# Reshaping a nanobody against Immunity protein 51

A tryptophan on a beta strand, with acidic residues nearby, was the landmark of our site on Immunity protein 51 of a polymorphic toxin system.

Here was the target: MTRLFLVKDGETELWVAALVDEDVWTYVGNTGKFHRNEGARHDYYFLNELEYVEIGIAEAQRLIRAGVGKVDEAEFPDSVQRWQQDTEPMDAEVVFASMAADLA

And here was the starting nanobody: QGQLVESGGGLVQPGGSLRLSCADAGSTSPDDATAWYRQAPGKERELVARIWWLGYKRYADFVKGRFTISRDNAKSTLYLQMNSLKPEDTAMYYCARDDVGGRVYRDYWGQGTRVTVSA

This is the structural model for those sequences.
Amino acid sequence: MTRLFLVKDGETELWVAALVDEDVWTYVGNTGKFHRNEGARHDYYFLNELEYVEIGIAEAQRLIRAGVGKVDEAEFPDSVQRWQQDTEPMDAEVVFASMAADLA
Amino acid sequence: QGQLVESGGGLVQPGGSLRLSCADAGSTSPDDATAWYRQAPGKERELVARIWWLGYKRYADFVKGRFTISRDNAKSTLYLQMNSLKPEDTAMYYCARDDVGGRVYRDYWGQGTRVTVSA
């Protein structure tokens, strides 16, 4: 089961997240992929510090094209490098296809 | 493992500044969410600031722009710059890394560093 969310803090749109079974993935614009994110999972289930607004594929695609989840690599080089070295990312199309399969 | 070491606390006058440091020798993921908490005598531990995996920073309402959280991933060190300190900021300050994965809570709290703000 896959569900998509816009993660927000007040009016600030932070990133697009996917709940895939019990795991939380976040879209990182710098890599163009979804990455498993244990900090986001912790917040989703336990901290609830950020707001998770459920969205559809079309809205997720719009947010991604608008640059949500992309950071200035000069400001966060270690974080971007870490994500670039992830050996198990998911293409956005794979995530979106898993939603379509669930609806079928 | 649970070797979080807070430092930088001390006695300071109202309006003063301190910079807290948290050395996390066990940290292997600089993109984990990490935080500063504090606990005043007789009160529950409360969040002060959190820095998220893409560098987004979130602060408790009482901070009101006075504190800045930051992280130096190359040094595995979390910082809290505290300015315009007030007596109500008097507390033990703790850094926390993770509850990694949110699946198993771990006691990765250090001994804390004491901050005392008094005339």

Every structure was modeled, and every verdict on binding was a prediction from those models, not a measurement. Numbering ran sequentially along each chain, without an antibody scheme.

That landmark was target W15, and at the outset W52 and W53 of the binder's CDR2 loop lay against it. Each mutant was compared with the parent sequence, meaning the best design up to that point.

1. We began with T28I/W52F, and computed binding went up. Binder position 28, in CDR1, had no stable contact either way. The smaller F52 kept target E49 and L50 but gave up W15 and D43. The pose shifted: binder I51 reached target F76, and binder W53 traded target T26 and W83 for G39 and D43. The smaller ring may have let the loop settle, though neither swap was tested alone. Both entered the parent sequence.

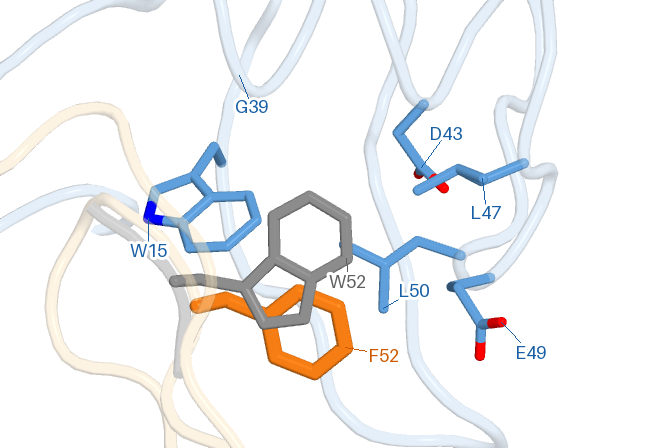
W52F is shown with the old side chain gray, the new one orange, and target residues including W15, E49 and L50 blue. Throughout, dashed lines are the polar contacts of just the one model drawn; only those that persist from model to model count as bonds in the text.

2. K57R, in CDR2, was predicted to be harmful. The lysine had formed a salt bridge with target E75, whereas arginine only grazed E75 and F76. Keeping the charge was apparently not enough without the right geometry.

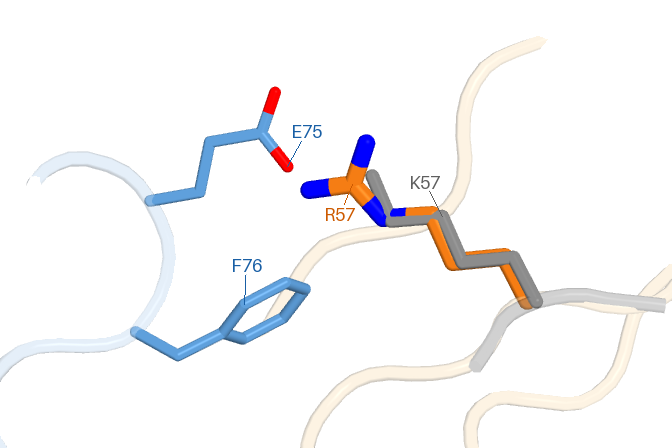
K57R is shown beside target E75 and F76.

3. With Y56R/K57N, computed binding fell sharply. Binder Y56 had hydrogen-bonded to target D9 and rested against L14 and W15, while binder K57 had paired with target E75. The mutant could not be placed reliably, perhaps because it lost both ring and salt bridge.

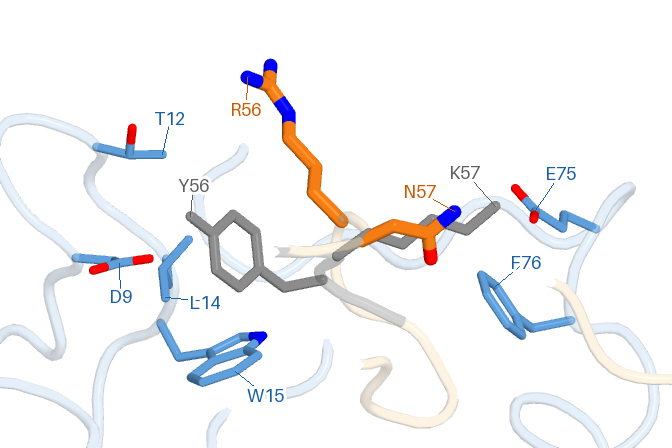
Y56R/K57N is overlaid on the earlier pose, near target D9, L14, W15 and E75.

4. D31L/F52L was expected to reduce affinity greatly. The swaps removed the CDR1 acid that paired with target R82 and the ring that lay on target E49 and L50. No dependable pose emerged, and either loss could have been responsible.

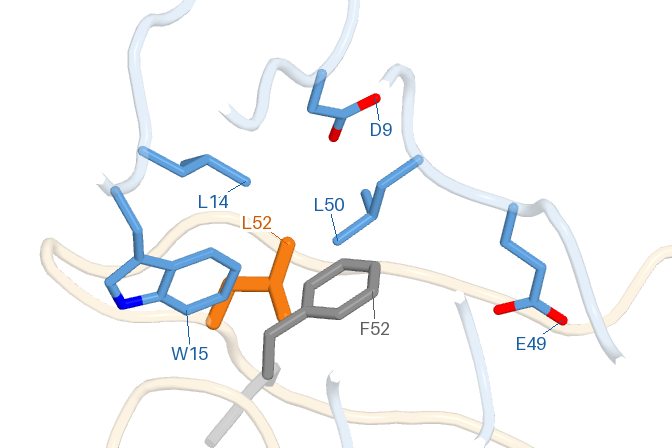
F52L is shown with target W15, E49 and L50.

5. W53I/G55R was far inferior by the score, with no trustworthy pose. Binder W53 had nestled among target W15, N37, G39, A40, D43 and L50, a surface that isoleucine probably could not span. Binder G55 had just brushed target F76, where arginine may have lacked room.

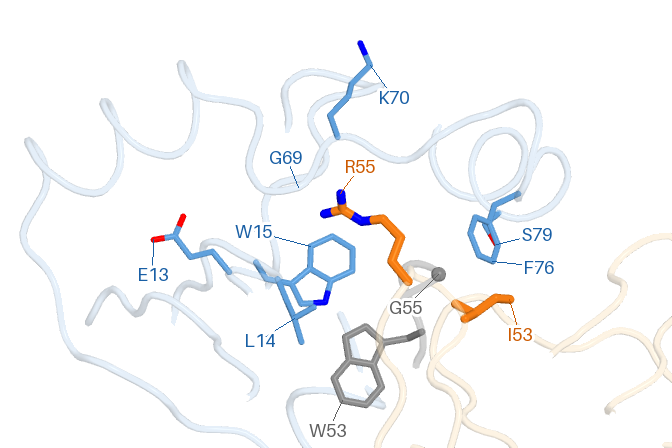
W53I/G55R is shown with target residues including W15 and F76.

6. Computed binding went down with K57Y. The salt bridge to target E75 disappeared, the tyrosine only skimmed target F76, and binder I51 lost its own contact with that ring. Like arginine, tyrosine seemed a poor substitute for the lysine's charge pairing.

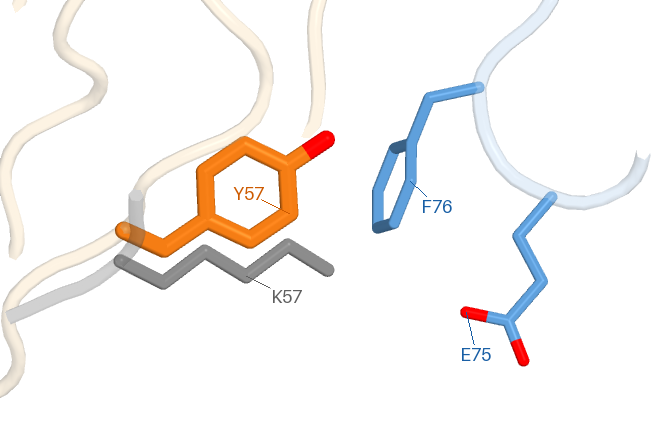
K57Y appears next to target E75 and F76.

7. L54H/V100L was predicted to be deleterious. In a shifted pose, the more polar H54 kept target W15 and V71 but exchanged W83 for L14. In CDR3, V100 had sat against target E38, G39 and H42, whereas the longer leucine made only glancing contacts. Binder F52 and W53 also lost some partners, so the cost may have been spread out.

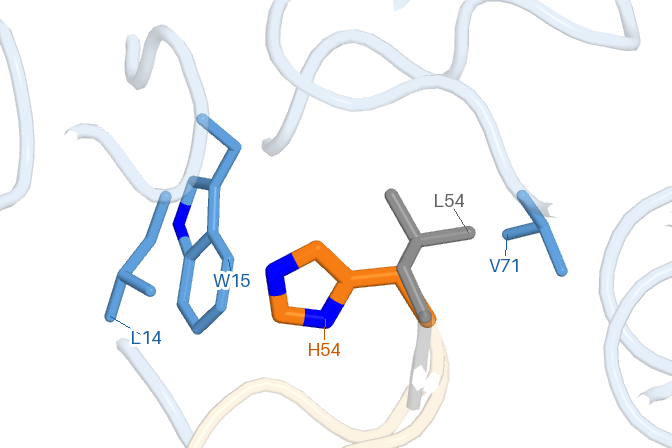
L54H is shown near target L14, W15 and V71, with the old binder overlaid on the new pose.

8. W53F/L54F came out inferior by the score. F53 still lay on target W15 but no longer reached D43 or L50, and F54 lost target V71. The bridge from binder K57 to target E75 also broke. New contacts from binder R50 and R58 evidently did not compensate.

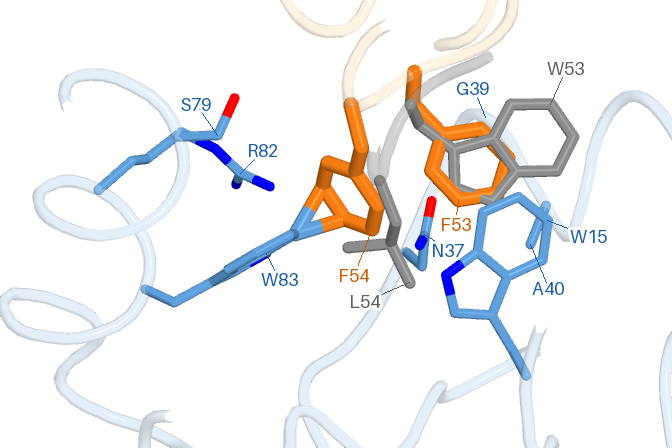
W53F/L54F is shown among target W15, N37, G39, A40 and W83.

9. R58Y was predicted to be very harmful. This CDR2 arginine had bridged target D9 and E49 and hydrogen-bonded to the E49 backbone. With tyrosine there was no reliable pose, suggesting that those acids needed a positive charge between them.

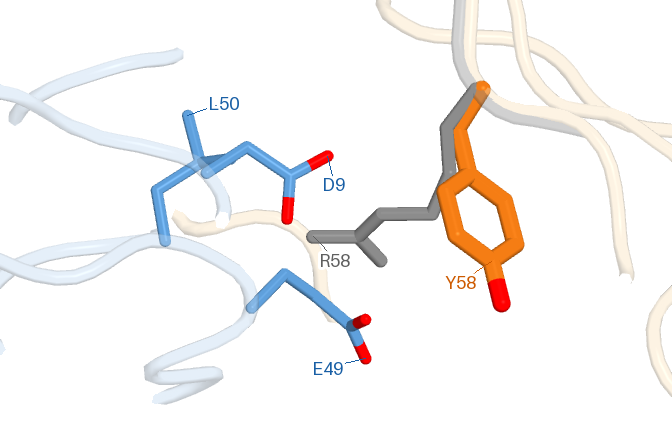
R58Y is overlaid on the earlier pose, beside target D9, E49 and L50.

10. I51E/G55K sent computed binding far down and left the pose uncertain. Binder I51 had leaned on target F76, with binder G55 at the ring's fringe. Charged side chains plausibly suited that greasy surface poorly.

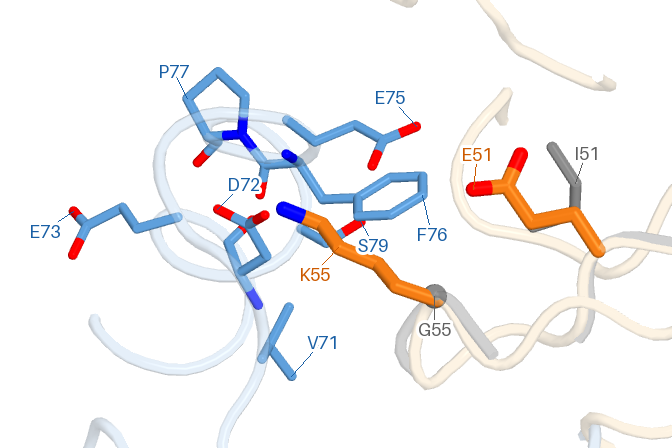
I51E/G55K is overlaid on the earlier pose, near target V71, E75 and F76.

11. D31A was expected to reduce affinity severely. Alanine could not keep the salt bridge to target R82, and the mutant found no convincing placement. This time the swap stood alone, which pointed to the aspartate itself.

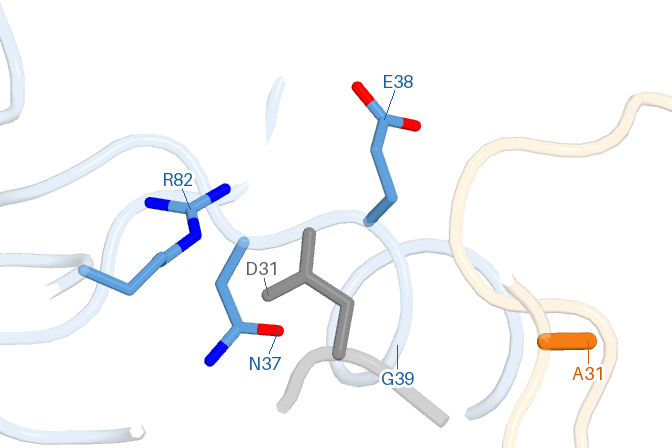
D31A is overlaid on the earlier pose, with target N37, E38 and R82.

12. P30D/A33V, both in CDR1, was predicted to be strongly deleterious. The proline had rested on target S79 and R82, while the alanine had no lasting contact. Altered loop shape was one possible cause, but there was no credible pose to examine.

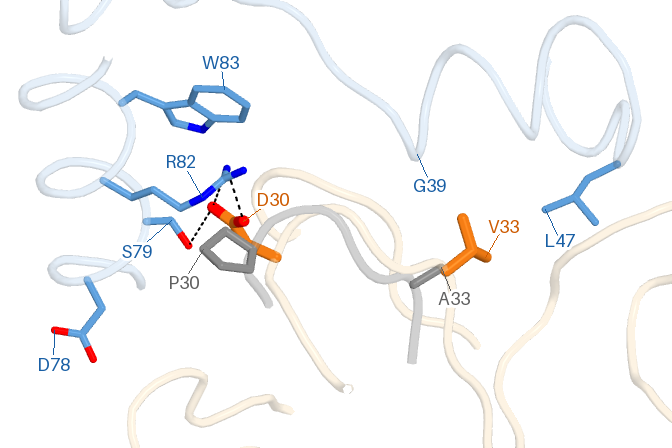
P30D/A33V is shown with target residues including S79, R82 and W83.

13. G101K, in CDR3, was expected to enhance affinity. Neither glycine nor lysine touched the target consistently, so the contacts did not explain the gain. The swap joined T28I/W52F in the parent sequence.

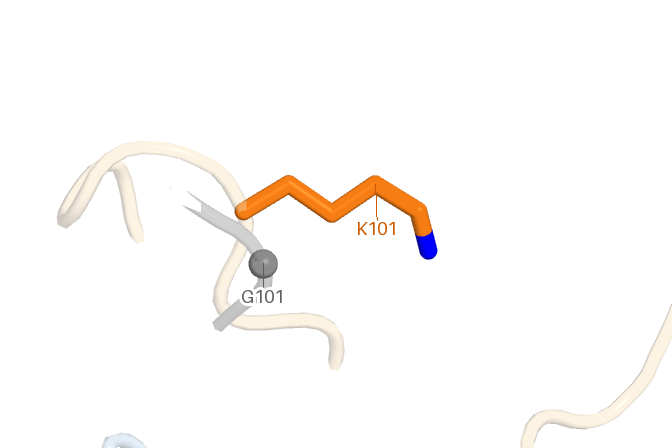
G101K is shown with no target residue close enough to draw.

14. With D31G, computed binding dropped steeply and no pose could be trusted. In the updated parent sequence, D31 merely brushed target W83, so the earlier salt bridge seemed an incomplete explanation of its value. The aspartate may also have supported the shape of CDR1.

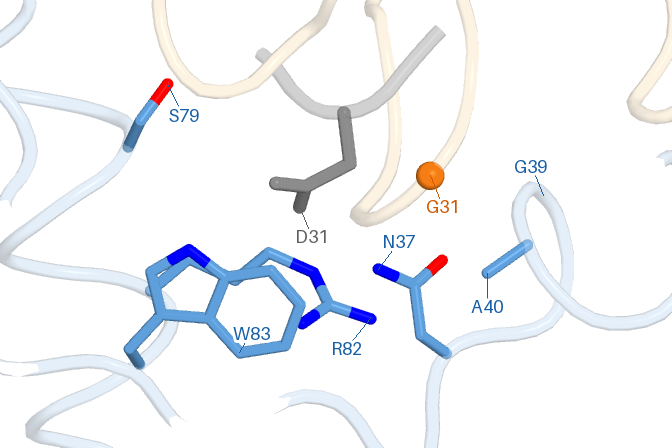
D31G is overlaid on the earlier pose, near target N37, R82 and W83.

15. R58Y/R103I was greatly inferior by the score. Y58 scarcely reached target D9, losing the bridges to D9 and E49. In CDR3, R103 had paired with target D23 and E38, while isoleucine held nothing steadily. Since R58Y had already fared badly alone, the share due to R103I was unclear.

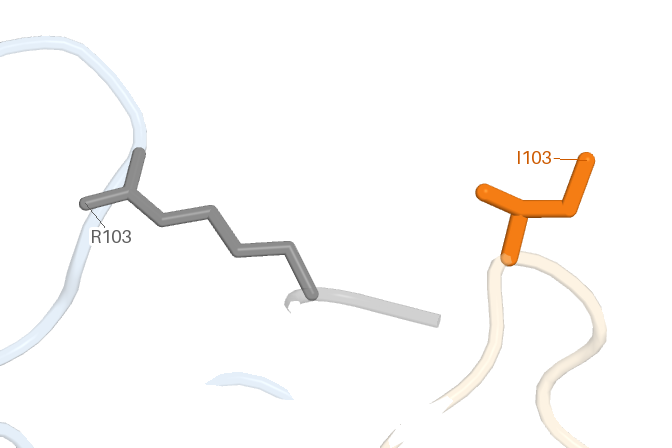
R103I is shown with the old binder overlaid on the new pose and no target residue close enough to draw.

16. Y105S, in CDR3, was predicted to be harmful. The tyrosine had covered target H42 and L47, which serine was presumably too short to reach. Binder V100 picked up target G39, apparently too little in return.

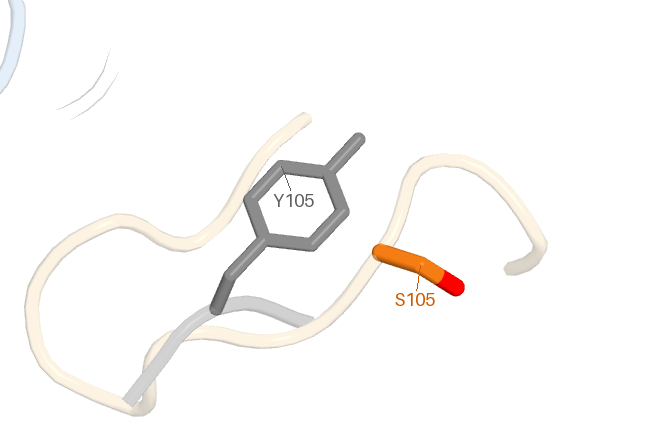
Y105S appears with the old binder overlaid on the new pose and no target residue near enough to draw.

17. Computed binding went down heavily with F52V/W53S. V52 only grazed target W15, E49 and L50. S53 kept target W15 and hydrogen-bonded to the A40 backbone, but lost N37, G39 and D43. The pose shifted, and binder I51 and L54 came off target F76 and W15, respectively. The two rings together had probably seated the loop.

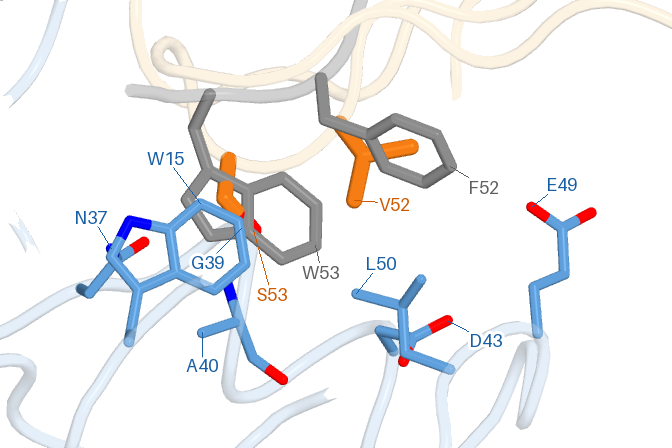
F52V/W53S is shown among target W15, N37, A40, E49 and L50.

18. D32S/G102D was predicted to be beneficial. Binder position 32 had no stable contact before or after. In CDR3, where glycine had held nothing, D102 made a backbone hydrogen bond to target E38 despite their like charges. Binder R103 moved its salt bridge from target E38 to E22 and gained a backbone hydrogen bond to E38, while binder D31 met target N37. This rearrangement may have outweighed the repulsion, though neither swap was isolated. Both were kept.

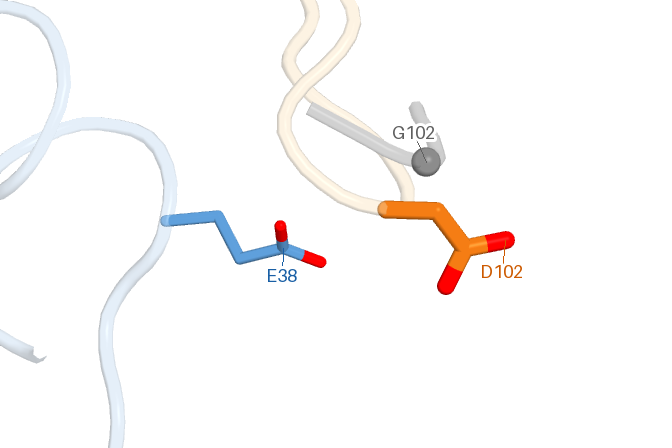
G102D is shown beside target E38.

The best design therefore carried T28I/D32S/W52F/G101K/G102D. Its computed binding was far above that of the start, and its interface was modeled with confidence.

Its sequence was: QGQLVESGGGLVQPGGSLRLSCADAGSISPDSATAWYRQAPGKERELVARIFWLGYKRYADFVKGRFTISRDNAKSTLYLQMNSLKPEDTAMYYCARDDVKDRVYRDYWGQGTRVTVSA

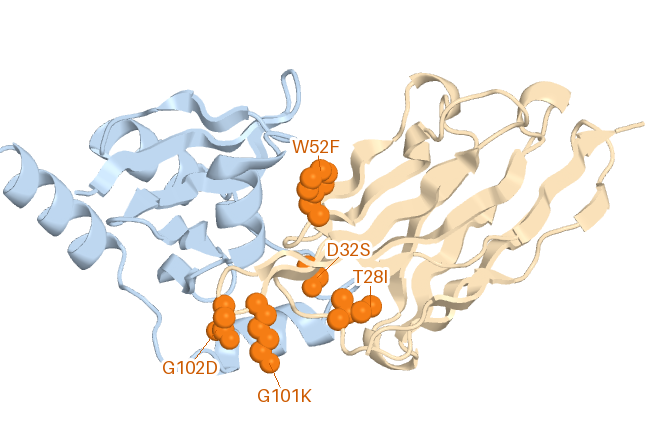
The final complex is shown with the target pale blue, the binder pale orange, and side chains that differ from the start as orange spheres.

So what did this target want? The predictions favored a hydrophobic CDR2 around target W15, made of a large tryptophan at binder position 53, leucine at 54 and tyrosine at 56. Alongside, binder F52 lay on target L50 and binder I51 on target F76. Those preferences all came from paired swaps, so they described the patch better than any one position.

Single swaps spoke more directly. They favored lysine at binder position 57 for target E75, arginine at 58 for target D9 and E49, aspartate at 31, tyrosine at 105 for target H42, and lysine at 101, which had no steady partner. The best model also set binder V100 and D102 against target E38, and binder R103 against target E22 and D23.

The predictions argued against replacing binder D31, stripping the rings from CDR2 or position 105, placing charges at 51 and 55 together, and disturbing the CDR2 salt bridges, even with a swap as mild as lysine to arginine.